Student: A phenylalanine sits just before the proline and cysteine that end the target, a Rap1a immunity protein domain-containing protein from Paraburkholderia. How does our nanobody meet it?

Target: MAVFATQIEGLKMRVSKFALALLTACFTLNASAEMTAAQYKLWAHTDNNSVYAAYITGTINALGWANGDLVSKKRPPLFCPPQNLAIGNQNVYPLLDQFFTNHPSISDDFPIGLAILRTLQAAFPC

Starting nanobody, numbered sequentially: QVQLVESGGGLVQAGGSLRLSCAASGSNIGDKYVGWYRQAPGKQRELVAAIVLKSIPFYADSVKGRFTLSRDNAKNTVYLQMNSLKPEDTAVYYCNVRSGGSYWGQGTQVTVSS

Backbone model:
Amino acid sequence: MAVFATQIEGLKMRVSKFALALLTACFTLNASAEMTAAQYKLWAHTDNNSVYAAYITGTINALGWANGDLVSKKRPPLFCPPQNLAIGNQNVYPLLDQFFTNHPSISDDFPIGLAILRTLQAAFPC
Amino acid sequence: QVQLVESGGGLVQAGGSLRLSCAASGSNIGDKYVGWYRQAPGKQRELVAAIVLKSIPFYADSVKGRFTLSRDNAKNTVYLQMNSLKPEDTAVYYCNVRSGGSYWGQGTQVTVSS
Repeated sequence: MAVFATQIEGLKMRVSKFALALLTACFTLNASAEMTAAQYKLWAHTDNNSVYAAYITGTINALGWANGDLVSKKRPPLFCPPQNLAIGNQNVYPLLDQFFTNHPSISDDFPIGLAILRTLQAAFPC
Repeated sequence: QVQLVESGGGLVQAGGSLRLSCAASGSNIGDKYVGWYRQAPGKQRELVAAIVLKSIPFYADSVKGRFTLSRDNAKNTVYLQMNSLKPEDTAVYYCNVRSGGSYWGQGTQVTVSS
């Protein structure tokens, strides 16, 4: 009876640990769909990944719309670019590279969307 | 508190050159946003050129290849070299510095005759 009860509790603990490991693995696999600083740095040395260019374009556009929404509600915008300066991938890449140069302690897992926001705030302060 | 003085404007013939200066006092501008803007009569003020993140230049499409920004940190001054000037470059040119606030100079008139 005691040996059988120990085997059942041992199995119950192994199943529980296995389920927790699966949940942790699933959580870590799904923890970030966002492009990271490491992925950006690797991509900057290649010319063939339109997915990363689209991600950055989408981020820039979303931040532009967020700025416009804030201004329309008479709220402080996130950053203040000149109206006649088009901001796109070509002029954001040098700014983003300079941002990482200025912040060498940023982890490889740092979200590129936040890095773009901080870069635009530093480049175009209000 | 930053004070800005623009200078170097004047009358010039089309194809000529001018160099504008923006001298700052009250704060070091070596690591600040510095922009040159212009406003022609009846038009909105528009960006001409800016230097950001210490060293990254931006130019309006209308002036690319003709205008060049430079900075002299020892003199706390930013320059706009304007070459191949056109009548449509005629405007009042303003310096803008963003350093805990947005600061503007008085402006300097540039007139390009045809």

Tutor: That is F124, touched by the binder's Y33 in CDR1 and V52 and F58 in CDR2. Nearby, the binder's L53 lies against the target's helices. Every structure and binding outcome here is a computed prediction, with no laboratory measurement behind it.

Student: Does S to D at position 55, in CDR2, make the binder less effective?

Tutor: No, it is predicted to be more effective and becomes the parent sequence. Both residues only graze the target's Q98, so the benefit may be indirect. The binder's K54 gains a backbone hydrogen bond to Q98, and Y33 replaces Y37 against the target's P82, while the binder's L47 loses the target's L85.

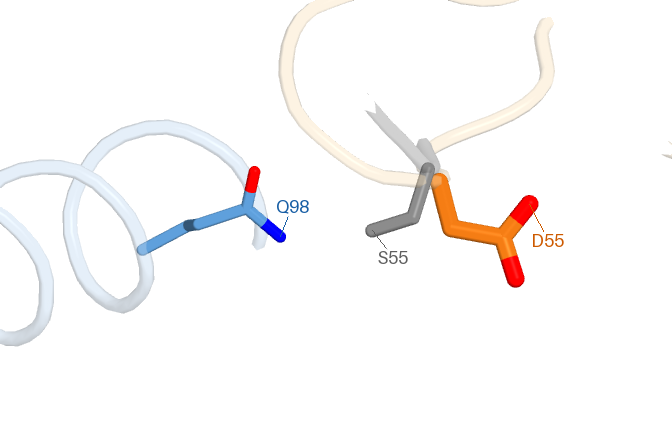
S to D at position 55 near Q98, with the old side chain gray, the new one orange and target residues blue. The close-ups each come from a single predicted structure, whose polar contacts are dashed; some don't hold up in repeat predictions, and the text doesn't count them.

Student: Suppose we swap L to Y at position 53. Is that an upgrade?

Tutor: No, a large predicted downgrade. Leucine nestles among the target's L95, Q98, A122 and A123, whereas the tyrosine candidate has no reliable pose. The ring may be too bulky.

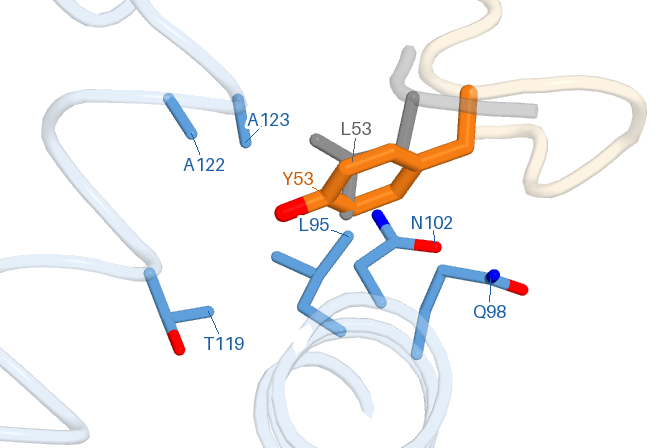
L to Y at position 53, with target L95, Q98, A122 and A123.

Student: Determine whether binding rises after Y to R at position 33 with R to K at position 98, in CDR3.

Tutor: No, predicted binding falls sharply. The parent's Y33 touches the target's P82, F124 and P125, and its R98 hydrogen-bonds to the target backbone at C80 and P125. The candidate's placement is uncertain, and either edit could be responsible.

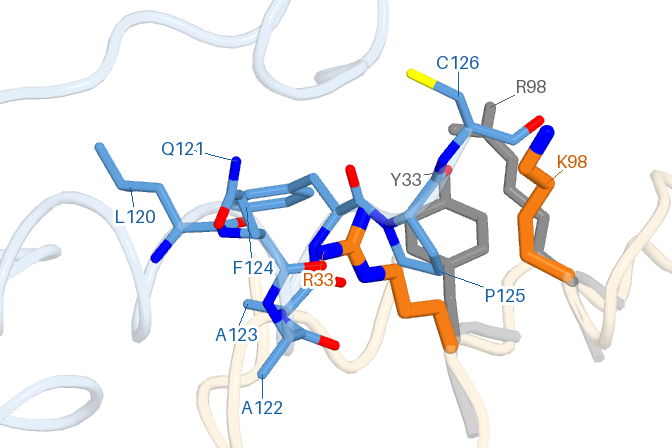
Y to R at position 33 and R to K at position 98, overlaid on the parent's pose by target F124 and P125.

Student: Is the binder less effective with F to T at position 58?

Tutor: Yes, far less in the prediction. Phenylalanine rests on the target's L85, N91, L95 and F124. Threonine yields no dependable pose, perhaps being too small and polar for this largely greasy patch.

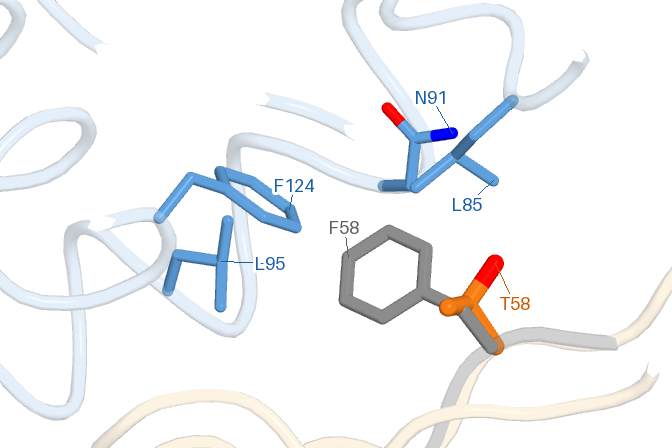
F to T at position 58, overlaid on the parent's pose by target L85, N91, L95 and F124.

Student: Would L to V at position 53 be an upgrade?

Tutor: No, a steep computed downgrade, with no trustworthy pose. Valine is nonpolar but shorter, and may fail to span from the target's L95 to A122 and A123 as leucine does.

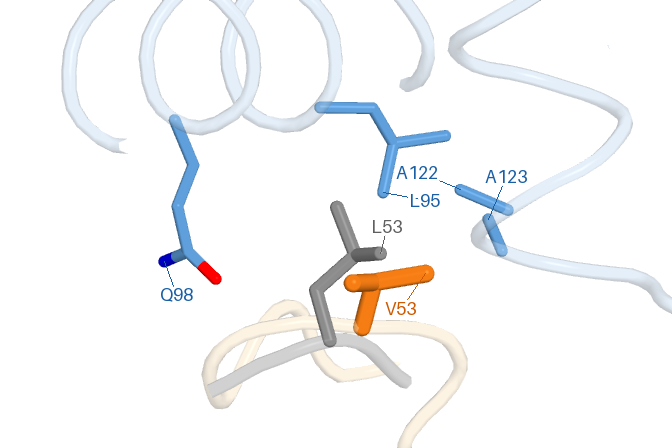
L to V at position 53, overlaid on the parent's pose by target L95, A122 and A123.

Student: Does binding rise after Y to W at position 33?

Tutor: No, it is predicted to plunge, and the pose is unresolved. Tryptophan stays aromatic, but its double ring may not fit tyrosine's place beside the target's P82, F124 and P125.

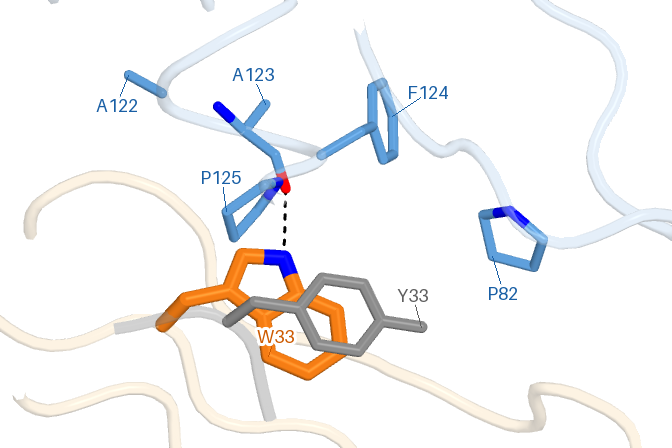
Y to W at position 33, with target P82, F124 and P125.

Student: Does Y to E at position 33 make it less effective?

Tutor: Yes, much less as modelled, with no settled pose. Those same target prolines and phenylalanine are nonpolar, so they probably suit a ring better than a carboxylate.

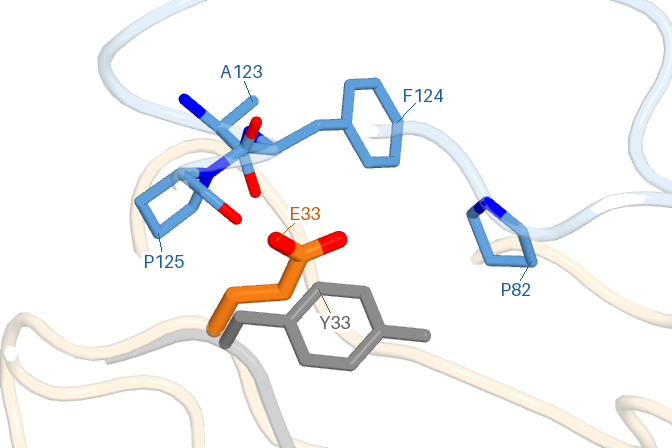
Y to E at position 33, overlaid on the parent's pose by target P82, F124 and P125.

Student: Suppose we take K to L at position 54, in CDR2. An upgrade?

Tutor: No, a major predicted downgrade, leaving the placement unclear. Lysine's link to the target's Q98 is a backbone hydrogen bond, so the contacts don't readily explain why its side chain matters.

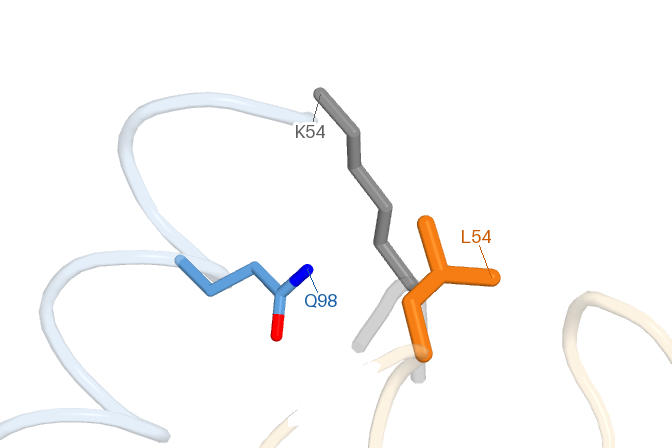
K to L at position 54, with target Q98.

Student: Determine whether binding rises after F to L at position 58.

Tutor: Yes, predicted binding rises, and this is the new parent sequence. Leucine keeps the target's F124 but drops L85, N91 and L95. The binder's Y33 and V52 also lose F124, and Y33 loses P82. These losses don't explain the gain, though the comparison with threonine suggests that a sizeable nonpolar side chain serves here, even without a ring.

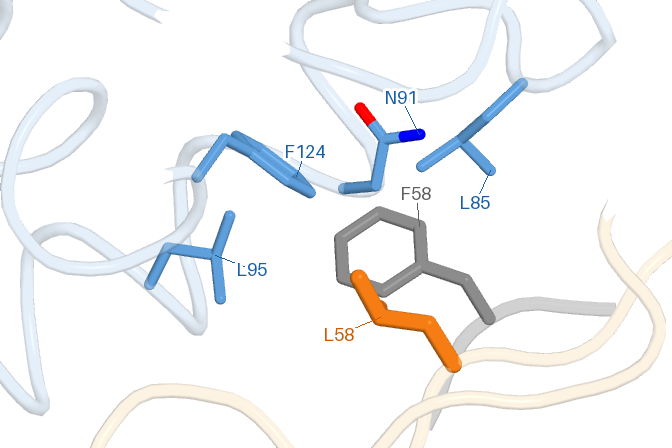
F to L at position 58, with target L85, N91, L95 and F124.

Student: Do Y to I at position 33 and R to W at position 98 make it less effective?

Tutor: Yes, far less by prediction, with no credible pose. Both original residues lie against the target's P125, and tryptophan lacks arginine's several hydrogen-bond donors for the target backbone. The two effects cannot be separated.

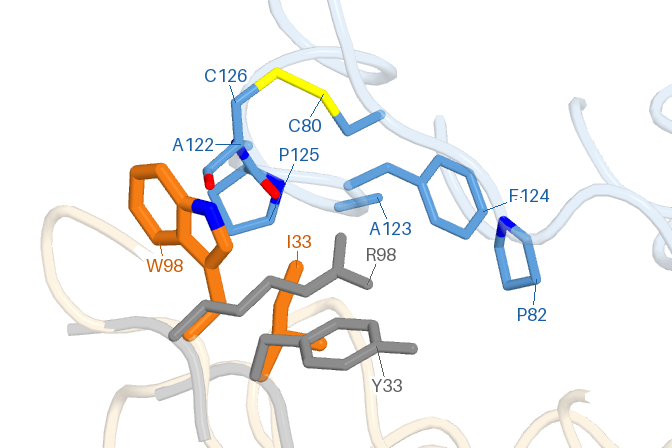
Y to I at position 33 and R to W at position 98, overlaid on the parent's pose by target C80 and P125.

Student: Would Y to K at position 33 be an upgrade?

Tutor: No, a large modelled downgrade, and the pose is uncertain. Tyrosine now leans only on the target's P125, yet neither charge nor a larger ring substitutes for it, suggesting that its particular shape matters.

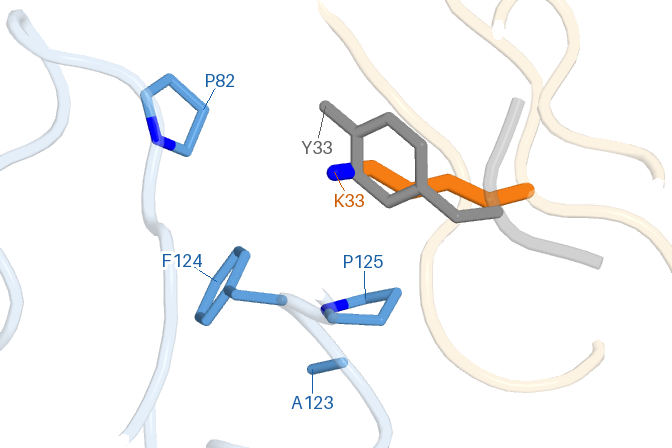
Y to K at position 33, with target P82, F124 and P125.

Student: Does binding rise after I to L at position 56, in CDR2, with S to D at position 99, in CDR3?

Tutor: Yes, computed binding rises, and both edits enter the parent sequence. Leucine keeps isoleucine's contacts with the target's L95 and Q98 and adds P94. Neither residue at 99 touches the target consistently. The binder's framework E46 also meets the target's N84, and L53 gains a backbone hydrogen bond to the target's N102. Neither edit alone can be credited.

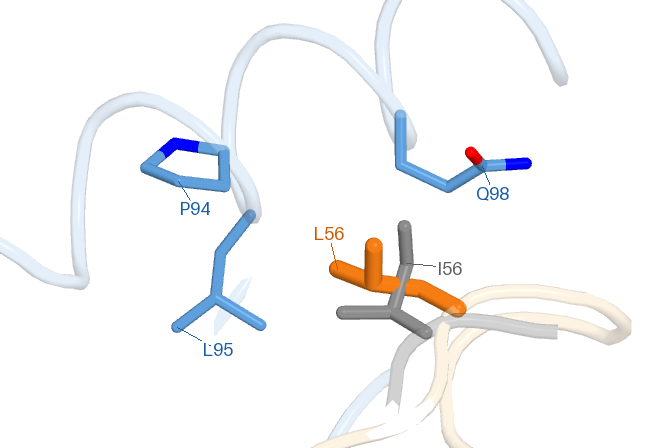
I to L at position 56, with target P94, L95 and Q98.

Student: Is it less effective with L to P at position 53?

Tutor: Yes, drastically so in the prediction, with no firm pose. Proline lacks leucine's reach into the target's helices and constrains the backbone, possibly disturbing the bond to the target's N102.

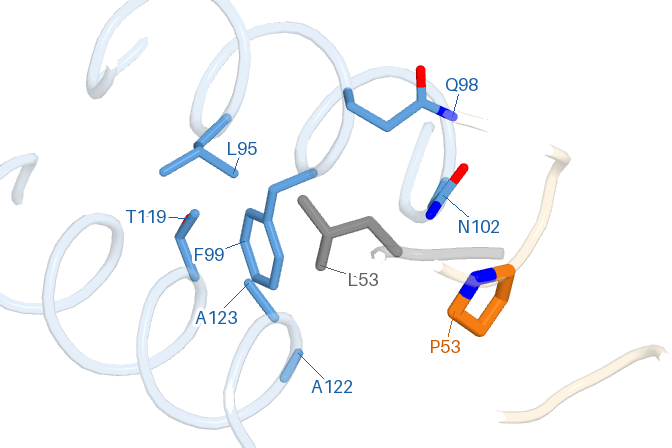
L to P at position 53, overlaid on the parent's pose by target L95, Q98, N102 and A123.

Student: Suppose we swap L to V at position 56. An upgrade?

Tutor: No, a predicted downgrade. Valine retains the target's L95 and Q98 but misses P94, although the binder's Y37 regains the target's P82. Leucine's longer reach, with its branch farther from the backbone, probably suits this helix.

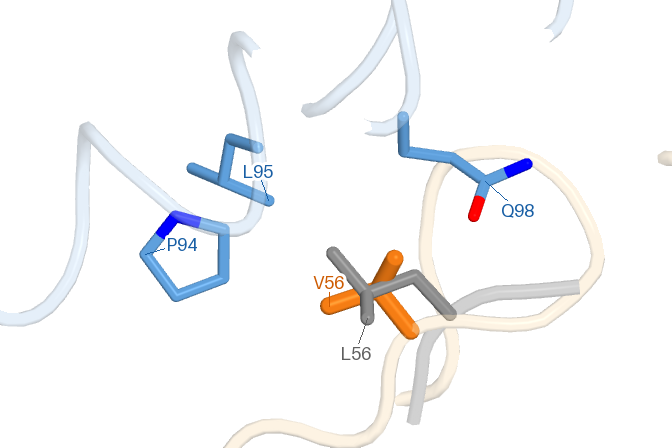
L to V at position 56, with target P94, L95 and Q98.

Student: Determine whether binding rises after L to N at position 53.

Tutor: No, predicted binding falls a long way. Asparagine keeps the target's A123 and hydrogen-bonds to Q98, as the binder's D55 now does too. But it gives up snug contact with L95, Q98 and A122, and the bond to N102. The new polar bonds apparently cannot repay leucine's nonpolar fit.

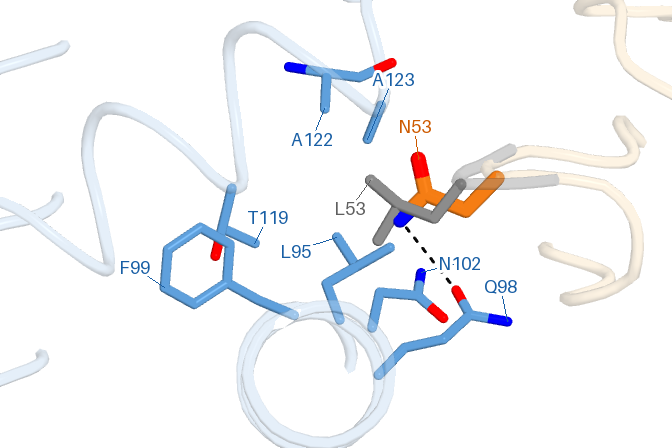
L to N at position 53, with target L95, Q98, N102, A122 and A123.

Student: Do K to F at position 54 and S to T at position 102, in CDR3, make it less effective?

Tutor: Yes, far less as computed, with no convincing pose. The parent's K54 only brushes the target's N102, and its S102 only brushes the target's C126. Such light contacts explain little, and neither edit is isolated.

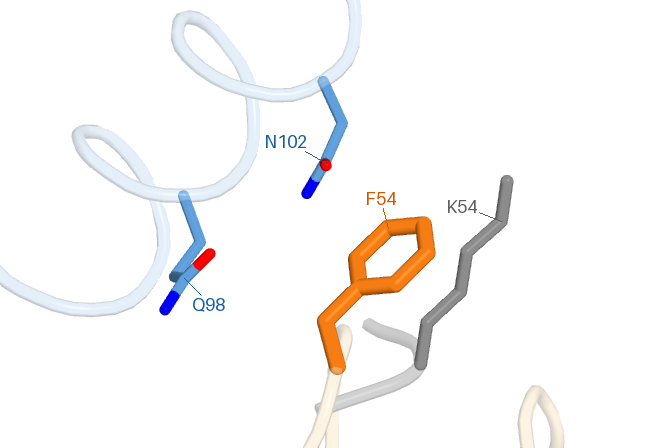
K to F at position 54, with target Q98 and N102.

Student: Would L to T at position 53 with S to T at position 102 be an upgrade?

Tutor: No, a severe predicted downgrade, with the placement in doubt. Short, polar threonine probably cannot fill leucine's seat between the target's L95 and A123, in keeping with the other edits at 53, though position 102 may contribute.

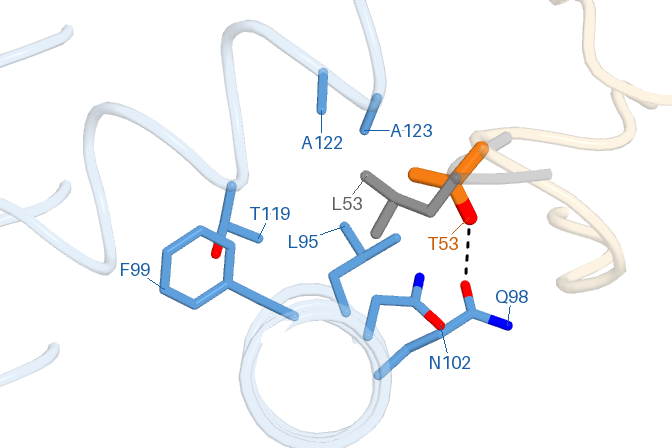
L to T at position 53, with target L95, Q98, A122 and A123.

Student: Which design comes out best, and what does this target want?

Tutor: The best carries S to D at position 55, I to L at position 56, F to L at position 58 and S to D at position 99. It is predicted to bind far better than the start, with a confidently modelled interface.

Final nanobody: QVQLVESGGGLVQAGGSLRLSCAASGSNIGDKYVGWYRQAPGKQRELVAAIVLKDLPLYADSVKGRFTLSRDNAKNTVYLQMNSLKPEDTAVYYCNVRDGGSYWGQGTQVTVSS

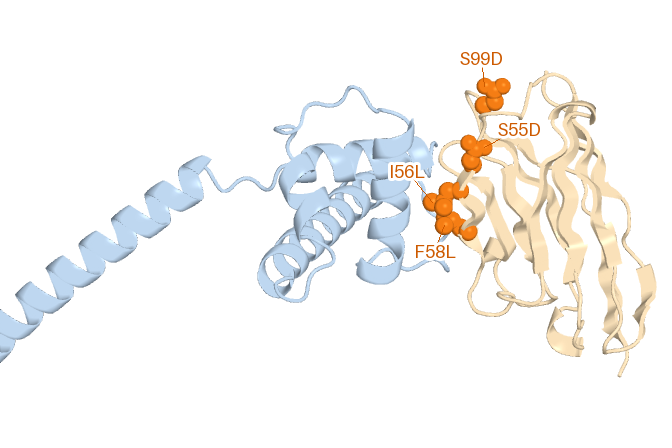
The final complex, with the target pale blue, the binder pale orange and side chains that differ from the start as orange spheres.

The predictions favor three leucines on the binder: L53 among the target's L95, Q98, A122 and A123, L56 reaching P94, and L58, which in the final model touches both L95 and F124. They favor the binder's Y33 against the target's P125, along with K54 and D55, whose roles are less clear. The binder's R98 bonds to the target backbone at C80 and P125, though it is never edited alone, and framework E46 and L47 meet the target's loop around N84.

The predictions argue against bulkier, shorter or polar replacements at binder position 53, charge or tryptophan at 33, leucine at 54, valine at 56 and threonine at 58. Above all, they favor nonpolar side chains of the right length and shape.